Mutating a nanobody against a Sel1 repeat family protein

The target is a Sel1 repeat family protein, possibly a single domain of it: MARFEMHEAGFGTMGTMAQADMFVELGMMYATGRDCEVDQIAAHKWFNIAAIKGSARAAELRSEISASMSKTDLARALREAREWMTMH

The binder is a nanobody (VHH) with this starting sequence: EVQLLESGGGEVQPGGSLRLSCAASGFTFSSYWMSWYRQAPGKQREWVSTITSLGFTRYAESVKGRFTISRDNAKNTLYLQMSSLRAEDTAVYYCAAARGGRGGSRGRQYWGQGTLVTVKP

Computed backbone of the complex, before any changes:
């Protein structure tokens, strides 16, 4: 299966709602292993960023995957989302 | 043991419809995010659609408006309703299950053996 990559290029030129929808899609890819290995930390990170940018759906998806994450992985996902948000 | 068994494939004329099923066992079906993939001869496997445990759906652009994914958690069964079928939809269709894995970027994906859909030219 080919690795799917959504690069950060172009994020700054998108509207907030289009940005949030793209982040939901990134989260879905990592949560299901679409074109990548399953990665809960990445999935939670991108759902969290989408939720902060206004996606109520992303907040629900974030909660859905949190239930199966370890405390250590959850803490890392939260930290990575904060770091991403401070640079973008 | 985790098992995913697809059924419902067959031959159909262009413009026709088929409904695929994927019977699941060996895991808590309602907790898993379920997907359909397909692989045409000589091509890479491609994602078709995903439905989350709460019922949110996503579709590849090539199938939007023609395919509908659904699930019945009481029957542990995933469905793909395909309509307006085209020759390029000919492929082996695979059911996949993922819940998101344990931390550290690991997770479990489970795959069925596939069911063949042939849309006659």
């Amino acid at each position: 299966m080919a690795r799917f990559e959504m690069h950060e290029a172009g994020f700054g030129t998108m509207g907030t709602m289009a940005q949030a929808d793209m982040f939901v899609e990134l989260g879905m890819m990592y949560a299901t292993g679409r074109d990548c290995e399953v990665d809960q930390i990445a999935a939670h990170k991108w759902f969290n960023i989408a939720a902060i940018k206004g996606s109520a759906r992303a907040a629900e998806l974030r909660s859905e995957i949190s239930a199966s994450m370890s405390k250590t992985d959850l803490a890392r996902a939260l930290r990575e989302a904060r770091e991403w948000m401070t640079m973008h | 043991e985790v098992q995913l068994l697809e059924s419902g494939g067959g031959e159909v004329q262009p413009g026709g419809s088929l409904r695929l099923s994927c019977a699941a066992s060996g895991f808590t079906f309602s907790s898993y995010w379920m997907s359909w993939y397909r692989q045409a001869p000589g091509k890479q496997r491609e994602w078709v659609s995903t439905i989350t445990s709460l019922g949110f759906t996503r579709y590849a652009e090539s199938v939007k408006g023609r395919f509908t994914i659904s699930r019945d958690n009481a029957k542990n069964t995933l469905y793909l309703q395909m309509s307006s079928l085209r020759a390029e939809d000919t492929a082996v269709y695979y059911c996949a299950a993922a819940r998101g894995g344990r931390g550290g970027s690991r997770g479990r994906q489970y795959w069925g053996q596939g069911t063949l859909v042939t849309v006659k030219p």

Residues are numbered sequentially along each chain, not by an antibody scheme. All structures and binding effects described here are computed predictions, and none has been measured.

The site is largely helical. Target residues M28, A31, T32, F47, L61 and I65 form a mostly nonpolar patch, bordered by the acidic E25 and E64. A target loop carrying G33, R34, V38 and D39 leads into a helix at Q40, and another helical stretch presents D73, R76 and E80.

In the starting model, the binder's CDR1 lays W33 across the nonpolar patch. CDR2 hydrogen-bonds to target E64 through S53 and L54, and its R58 forms a salt bridge with target E25. CDR3 reaches target T32, G33, Q40 and D73, while framework residue W47 rests on target R34. Each step mutates the reference, meaning the best design so far, which at first is the starting nanobody.

1. G103->L makes the modelled interaction much weaker. This CDR3 glycine only grazes target Q40, and the leucine variant cannot be placed on the target with confidence. Glycine can adopt backbone angles that other residues cannot, so the loop may need its flexibility or its small size, although the contacts alone do not explain the loss. The starting design remains the reference.

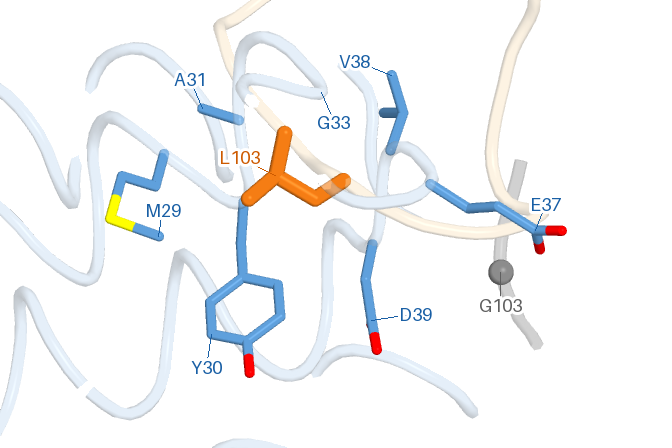
G103->L is laid onto the reference pose near target E37, V38 and D39, with the old side chain in gray, the new one in orange and target residues in blue. The close-ups each come from a single predicted structure, whose polar contacts are dashed; only those that persist from model to model count as bonds in the text.

2. With W33->V/F56->W, the predicted interaction gets weaker. In the reference, binder W33 covers target M28, A31, T32, F47, L61, E64 and I65 and hydrogen-bonds to E64, while F56 in CDR2 lies against target E60 and L61. The variant has no reliable pose. Valine is probably too small to cover the surface that an indole ring does, but the larger ring at position 56 could also contribute. Neither mutation is kept.

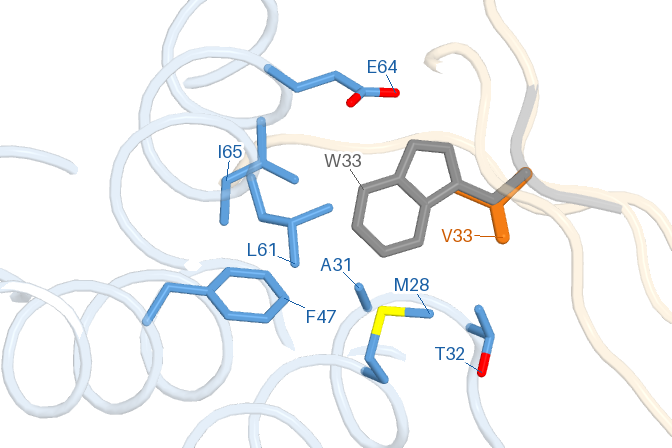
W33->V is overlaid on the reference pose among target M28, F47, L61 and E64.

3. G107->E weakens the computed interaction. The glycine, in CDR3, brushes target V38, and where the glutamate would settle is uncertain. A negative charge may be unwelcome beside a target loop that already carries E37 and D39. The reference is unchanged.

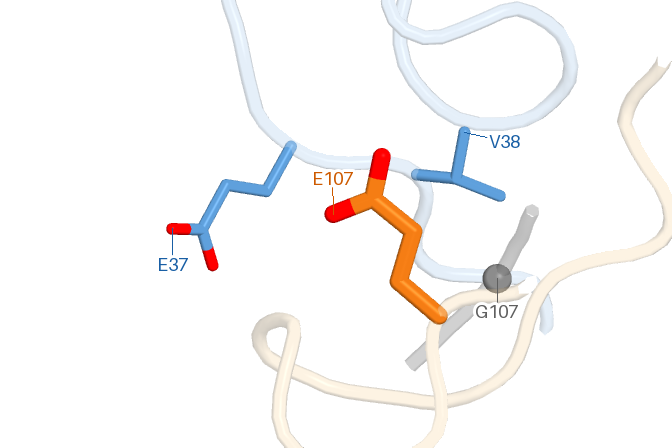
G107->E is shown with target E37 and V38.

4. T52->S/G107->P makes the modelled interaction much stronger. In CDR2, T52 leaned on target M28, whereas S52 hydrogen-bonds to target E64, joining its neighbours S53 and L54. Serine keeps threonine's hydroxyl without the methyl group, which may free it to turn toward the carboxylate. In CDR3, P107 loses glycine's faint touch on target V38 and finds no lasting partner, though its ring could stiffen the loop. Elsewhere, binder F56 trades target E60 for M28, and binder Q109 comes off target G33. The new hydrogen bond is an appealing explanation, but this step cannot divide the credit between the mutations. Both are carried forward in the new reference.

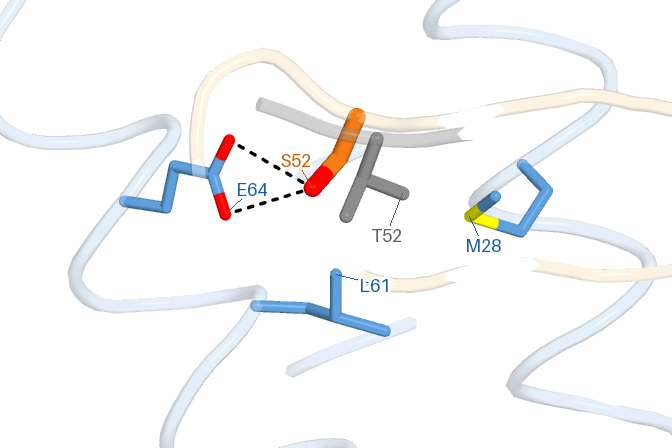
T52->S is shown with target M28, L61 and E64.

5. After S35->F/A98->G, the predicted interaction is much weaker. Both binder positions face target T32: S35 in CDR1 just reaches it, and A98 in CDR3 sits against it. No dependable arrangement emerges for the variant. Phenylalanine may crowd this spot, while glycine removes a contacting methyl group and may loosen the base of CDR3. The pair is dropped.

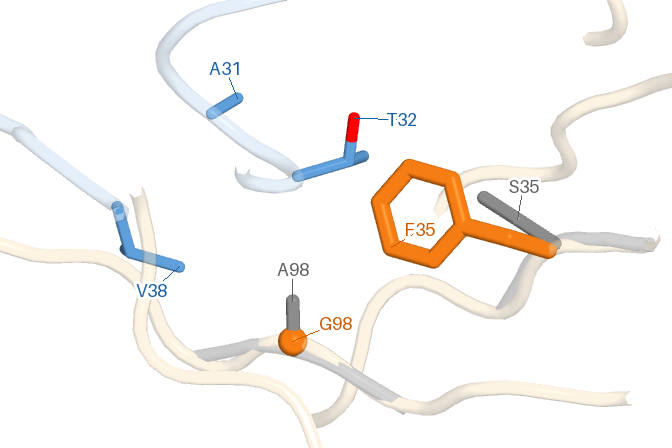
S35->F/A98->G is laid onto the reference pose beside target A31, T32 and V38.

6. W33->L/G100->H greatly weakens the modelled interaction. Binder W33 spans the nonpolar patch, and G100 in CDR3 lightly touches target V38 and Q40. The variant's placement is too uncertain to assign new contacts. Leucine is hydrophobic, but it lacks tryptophan's broad face and ring NH, and histidine adds bulk where there was no side chain. Either could be responsible, and the reference stays as it is.

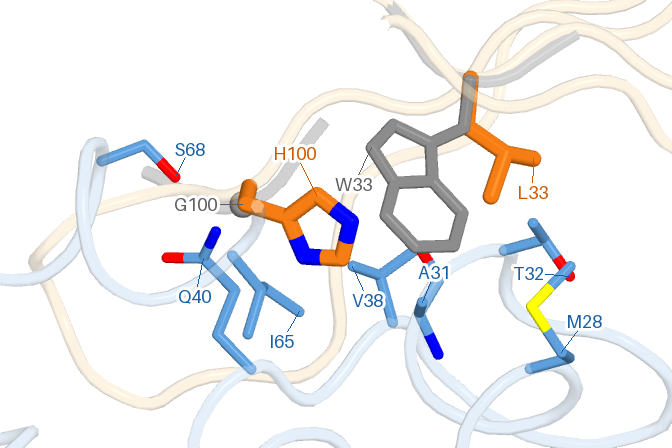
W33->L/G100->H is superimposed on the reference pose, with target M28, T32, V38 and Q40.

7. S53->Y gives a much weaker computed interaction. In CDR2, S53 hydrogen-bonds to target E64 through both its backbone and its hydroxyl. Y53 keeps the backbone bond and lies against E64, but its side chain now bonds to that residue's backbone. A short hydroxyl aimed at the carboxylate seems to be worth more here than added aromatic surface, so a residue can stay in close contact and still fit poorly. Serine is retained.

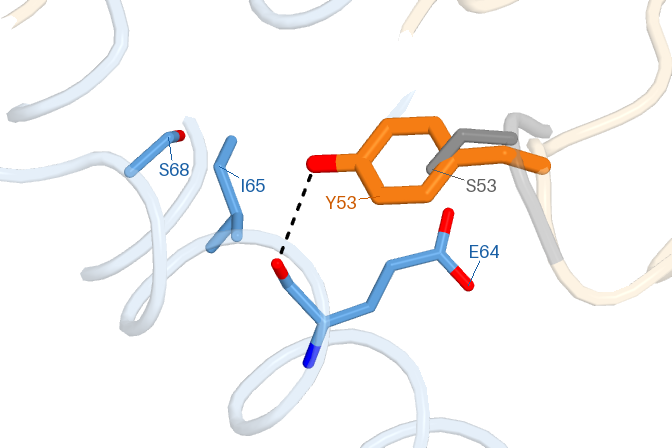
S53->Y is shown with target E64, I65 and S68.

8. With G103->L/P107->G, the modelled interaction becomes much weaker. In the reference CDR3, G103 skims target S70 and D73, and P107 has no consistent contact. The variant does not settle into a trustworthy pose. Restoring glycine at 107 may cost something, but leucine at 103 was very unfavorable on its own in step 1, which makes it a plausible cause. Neither change goes forward.

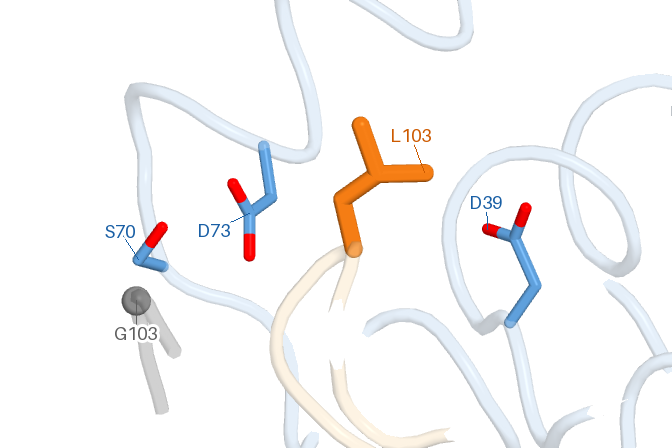
G103->L is laid onto the reference pose near target D39, S70 and D73.

9. T50->Y/Q109->T leaves the predicted interaction about the same. In CDR2, Y50 keeps threonine's contact with target M28 and extends to T32. In CDR3, T109 gives up glutamine's hydrogen bond to the backbone of target T32 and only brushes V38. Binder P107 also comes to rest on target E37. The added packing may offset the lost bond, or both changes may matter little. The step 4 design remains the reference.

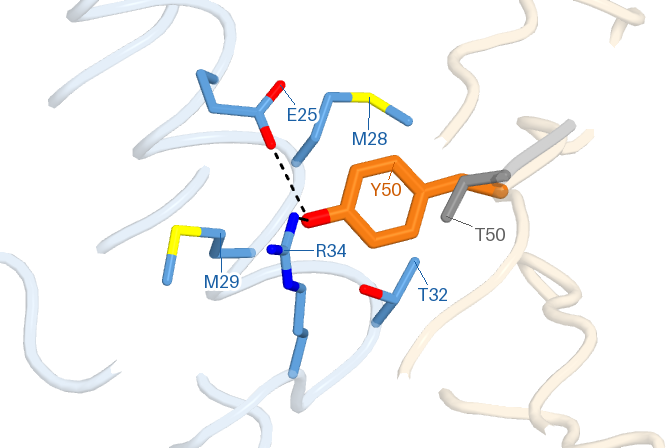
T50->Y is shown with target E25, M28, T32 and R34.

10. W33->H makes the computed interaction much weaker. Tryptophan's contacts with target M28, A31, T32, F47, L61 and E64 give way to an uncertain pose. This time position 33 changes alone, so the effect belongs to it. Histidine is aromatic and can donate a hydrogen bond, but it is smaller and more polar. The patch appears to need a large nonpolar face, which also fits the valine and leucine variants of steps 2 and 6. W33 stays.

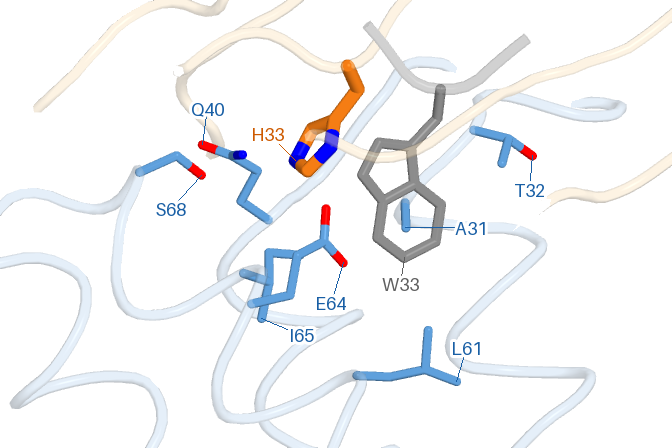
W33->H is shown among target A31, T32, L61, E64 and I65.

11. Q109->R strengthens the modelled interaction. This CDR3 glutamine hydrogen-bonded to the backbone of target T32. Arginine bonds to the backbone of target G33 instead, and lies along G33 and V38. Its long chain can pack against the loop while its tip donates to a carbonyl oxygen, and its positive charge may suit the acidic surroundings, although no salt bridge appears. R109 joins S52 and P107 in the new reference.

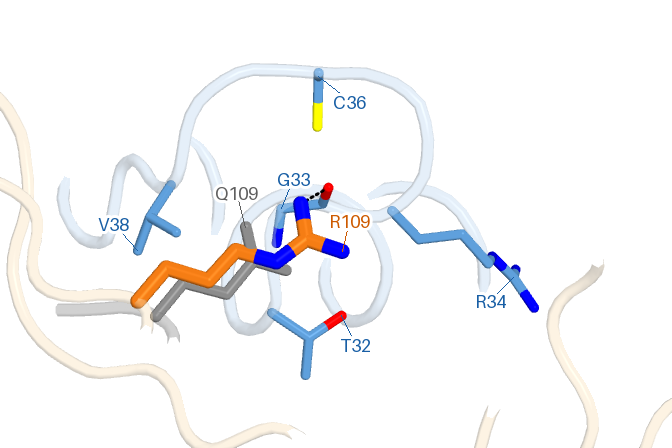
Q109->R is shown with target T32, G33, R34, C36 and V38.

12. S105->R/P107->G yields a weaker predicted interaction. In CDR3, R105 exchanges serine's faint contacts with target Q40 and D73 for an equally faint one with V38. G107 forms a backbone-to-backbone hydrogen bond with target V38, which proline only grazed. However, binder G100 loses its bond to the backbone of target Q40, and binder R102 loses the packing and salt bridge it has with target D39 in the reference. The loop seems to rearrange at a net cost, which cannot be pinned on either mutation. Both are discarded.

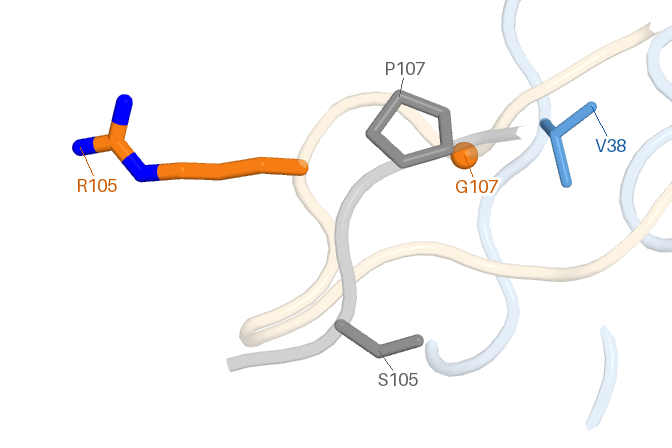
S105->R/P107->G is shown near target V38, with the reference binder laid onto the variant's pose.

13. Under G103->W/R109->Y, the modelled interaction gets much weaker. Binder G103 sits at the edge of contact with target I41, D73 and R76, and R109 holds target G33 and V38. Neither replacement can be located reliably. Tyrosine lacks arginine's charge and flexibility, and tryptophan puts bulk at a position that also fared badly with leucine, so both may contribute. The reference does not change.

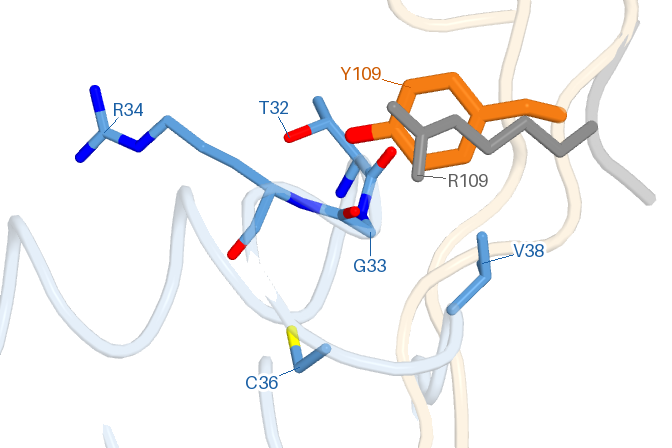
R109->Y is overlaid on the reference pose beside target T32, G33 and V38.

14. R99->L/R108->P sharply weakens the computed interaction. Both CDR3 arginines make only glancing contacts, R99 with target V38, Q40 and S68, and R108 with V38. With no credible pose for the variant, these contacts do not account for the result. Removing positive charge near an acidic surface is one possible cause, and distortion of the loop by proline is another. Both arginines remain.

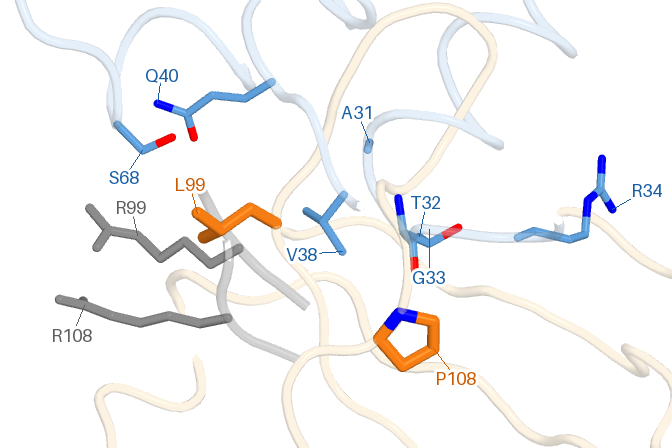
R99->L/R108->P is laid onto the reference pose, with target T32, V38, Q40 and S68.

15. With R102->P, the predicted interaction is weaker. In the reference, this CDR3 arginine lies against target D39 and I41 and forms salt bridges with D39 and E80, despite the like charge of target R76 nearby. Proline merely brushes target D73. Binder G100 also loses its bond to the backbone of target Q40, while binder W33 regains a hydrogen bond to target E64 that the current reference lacks. The lost charge pairs and backbone bond probably outweigh that gain. R102 is kept.

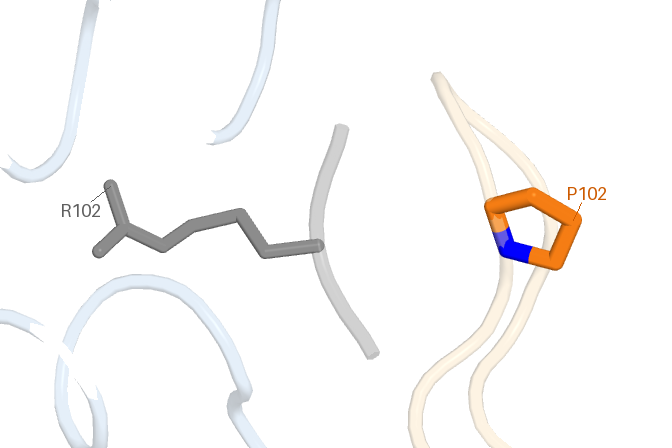
R102->P is shown with the reference binder laid onto the variant's pose, and no target residue is near enough to be drawn.

16. P107->W leaves the modelled interaction much weaker. Tryptophan, like proline, hardly reaches target V38, so its extra surface adds no real packing. The changes appear elsewhere in CDR3: G100 loses its bond to the backbone of target Q40, and R102 loses its packing against target D39 and its salt bridge with E80. Binder W33 again picks up a hydrogen bond to target E64. Position 107 seems to act through the shape of the loop, and the reference keeps its proline.

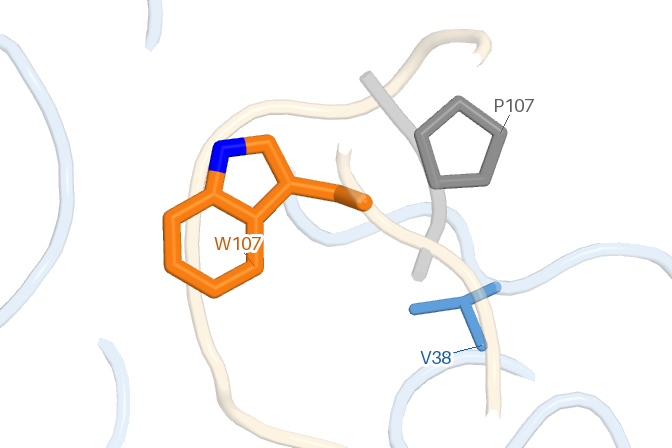
P107->W is shown beside target V38.

17. R102->D makes the computed interaction weaker. Arginine's salt bridges with target D39 and E80 disappear, and aspartate makes only a passing contact with target S68. Binder G100 loses its bond to the backbone of target Q40, and binder G104 its bond to target D73. Charge repulsion may play a part, but neutral proline also weakened the prediction, so the simpler inference is that arginine's reach and positive charge help anchor the loop. The mutation is not adopted.

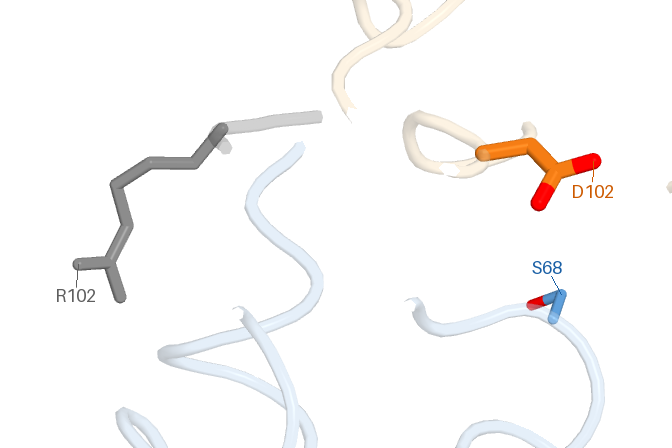
R102->D is shown near target S68, with the reference binder laid onto the variant's pose.

18. S52->Y produces a much weaker predicted interaction. The CDR2 serine hydrogen-bonds to target E64, and the tyrosine variant has no well-defined position on the target. Tyrosine also carries a hydroxyl, but at the end of a large ring that probably cannot fit while reaching the same carboxylate. The reference is unchanged.

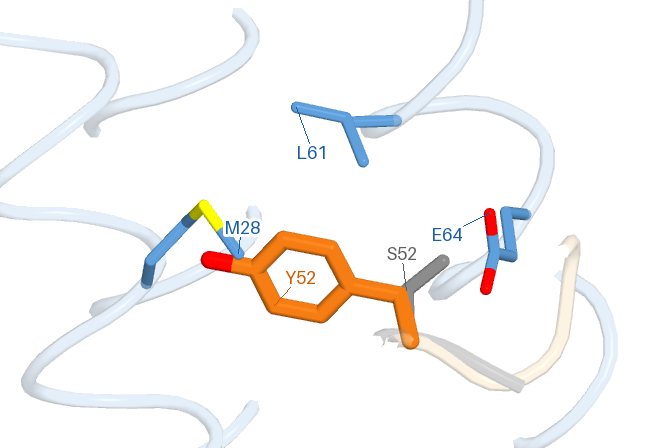
S52->Y is superimposed on the reference pose among target M28, L61 and E64.

19. After S52->G, the modelled interaction is much weaker. Glycine loses serine's hydrogen bond and scarcely contacts target E64. Binder S53 also loses its side-chain bond to E64, and binder W33 comes off target T32. New backbone bonds from binder G55 and F56 to target E64, and contact between binder L54 and target A67, do not compensate. Taken with the threonine and tyrosine variants, this suggests that position 52 needs both small size and a well-placed hydroxyl. Serine stays.

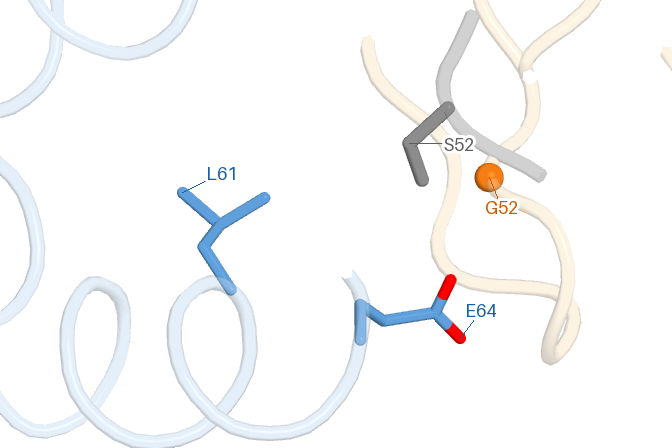
S52->G is shown with target L61 and E64.

The best design overall is the reference from step 11, which carries T52->S/G107->P/Q109->R. Its modelled interaction is much stronger than that of the starting nanobody, and its interface is predicted with confidence.

Its sequence is: EVQLLESGGGEVQPGGSLRLSCAASGFTFSSYWMSWYRQAPGKQREWVSTISSLGFTRYAESVKGRFTISRDNAKNTLYLQMSSLRAEDTAVYYCAAARGGRGGSRPRRYWGQGTLVTVKP

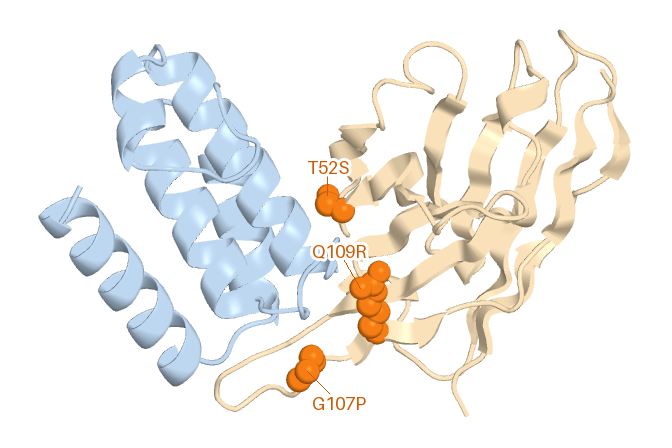
The whole final complex is shown with the target in pale blue, the binder in pale orange and the side chains of T52->S/G107->P/Q109->R as orange spheres.

Against this target, the predictions favor a broad aromatic side chain on the nonpolar helical patch. Binder W33 fills that role, supported by T50 and F56 on target M28 and by A98 on target T32 and V38. Beside the patch, they favor short hydroxyl side chains at binder positions 52 and 53, which surround target E64 with hydrogen bonds together with the backbone of S53 and L54. Binder R58 pairs with target E25, and binder W47 rests on target R34, though neither position is varied here.

In CDR3, the predictions favor long, positive side chains: R102 to pair with target D39 and E80, and R109 to lie along target G33 and V38. They also favor a loop shape that preserves the backbone bonds from binder G100 to target Q40 and from binder G104 to target D73. Glycine at 103 and proline at 107 appear to suit that shape despite making little contact themselves.

The binder changes to avoid, on these predictions, are a smaller residue at 33, a bulky ring at 52 or 53, loss of the hydroxyl at 52, loss of the arginine at 102, large side chains at 103 or 107, and acidic residues at 102 or 107, near the target's own carboxylates.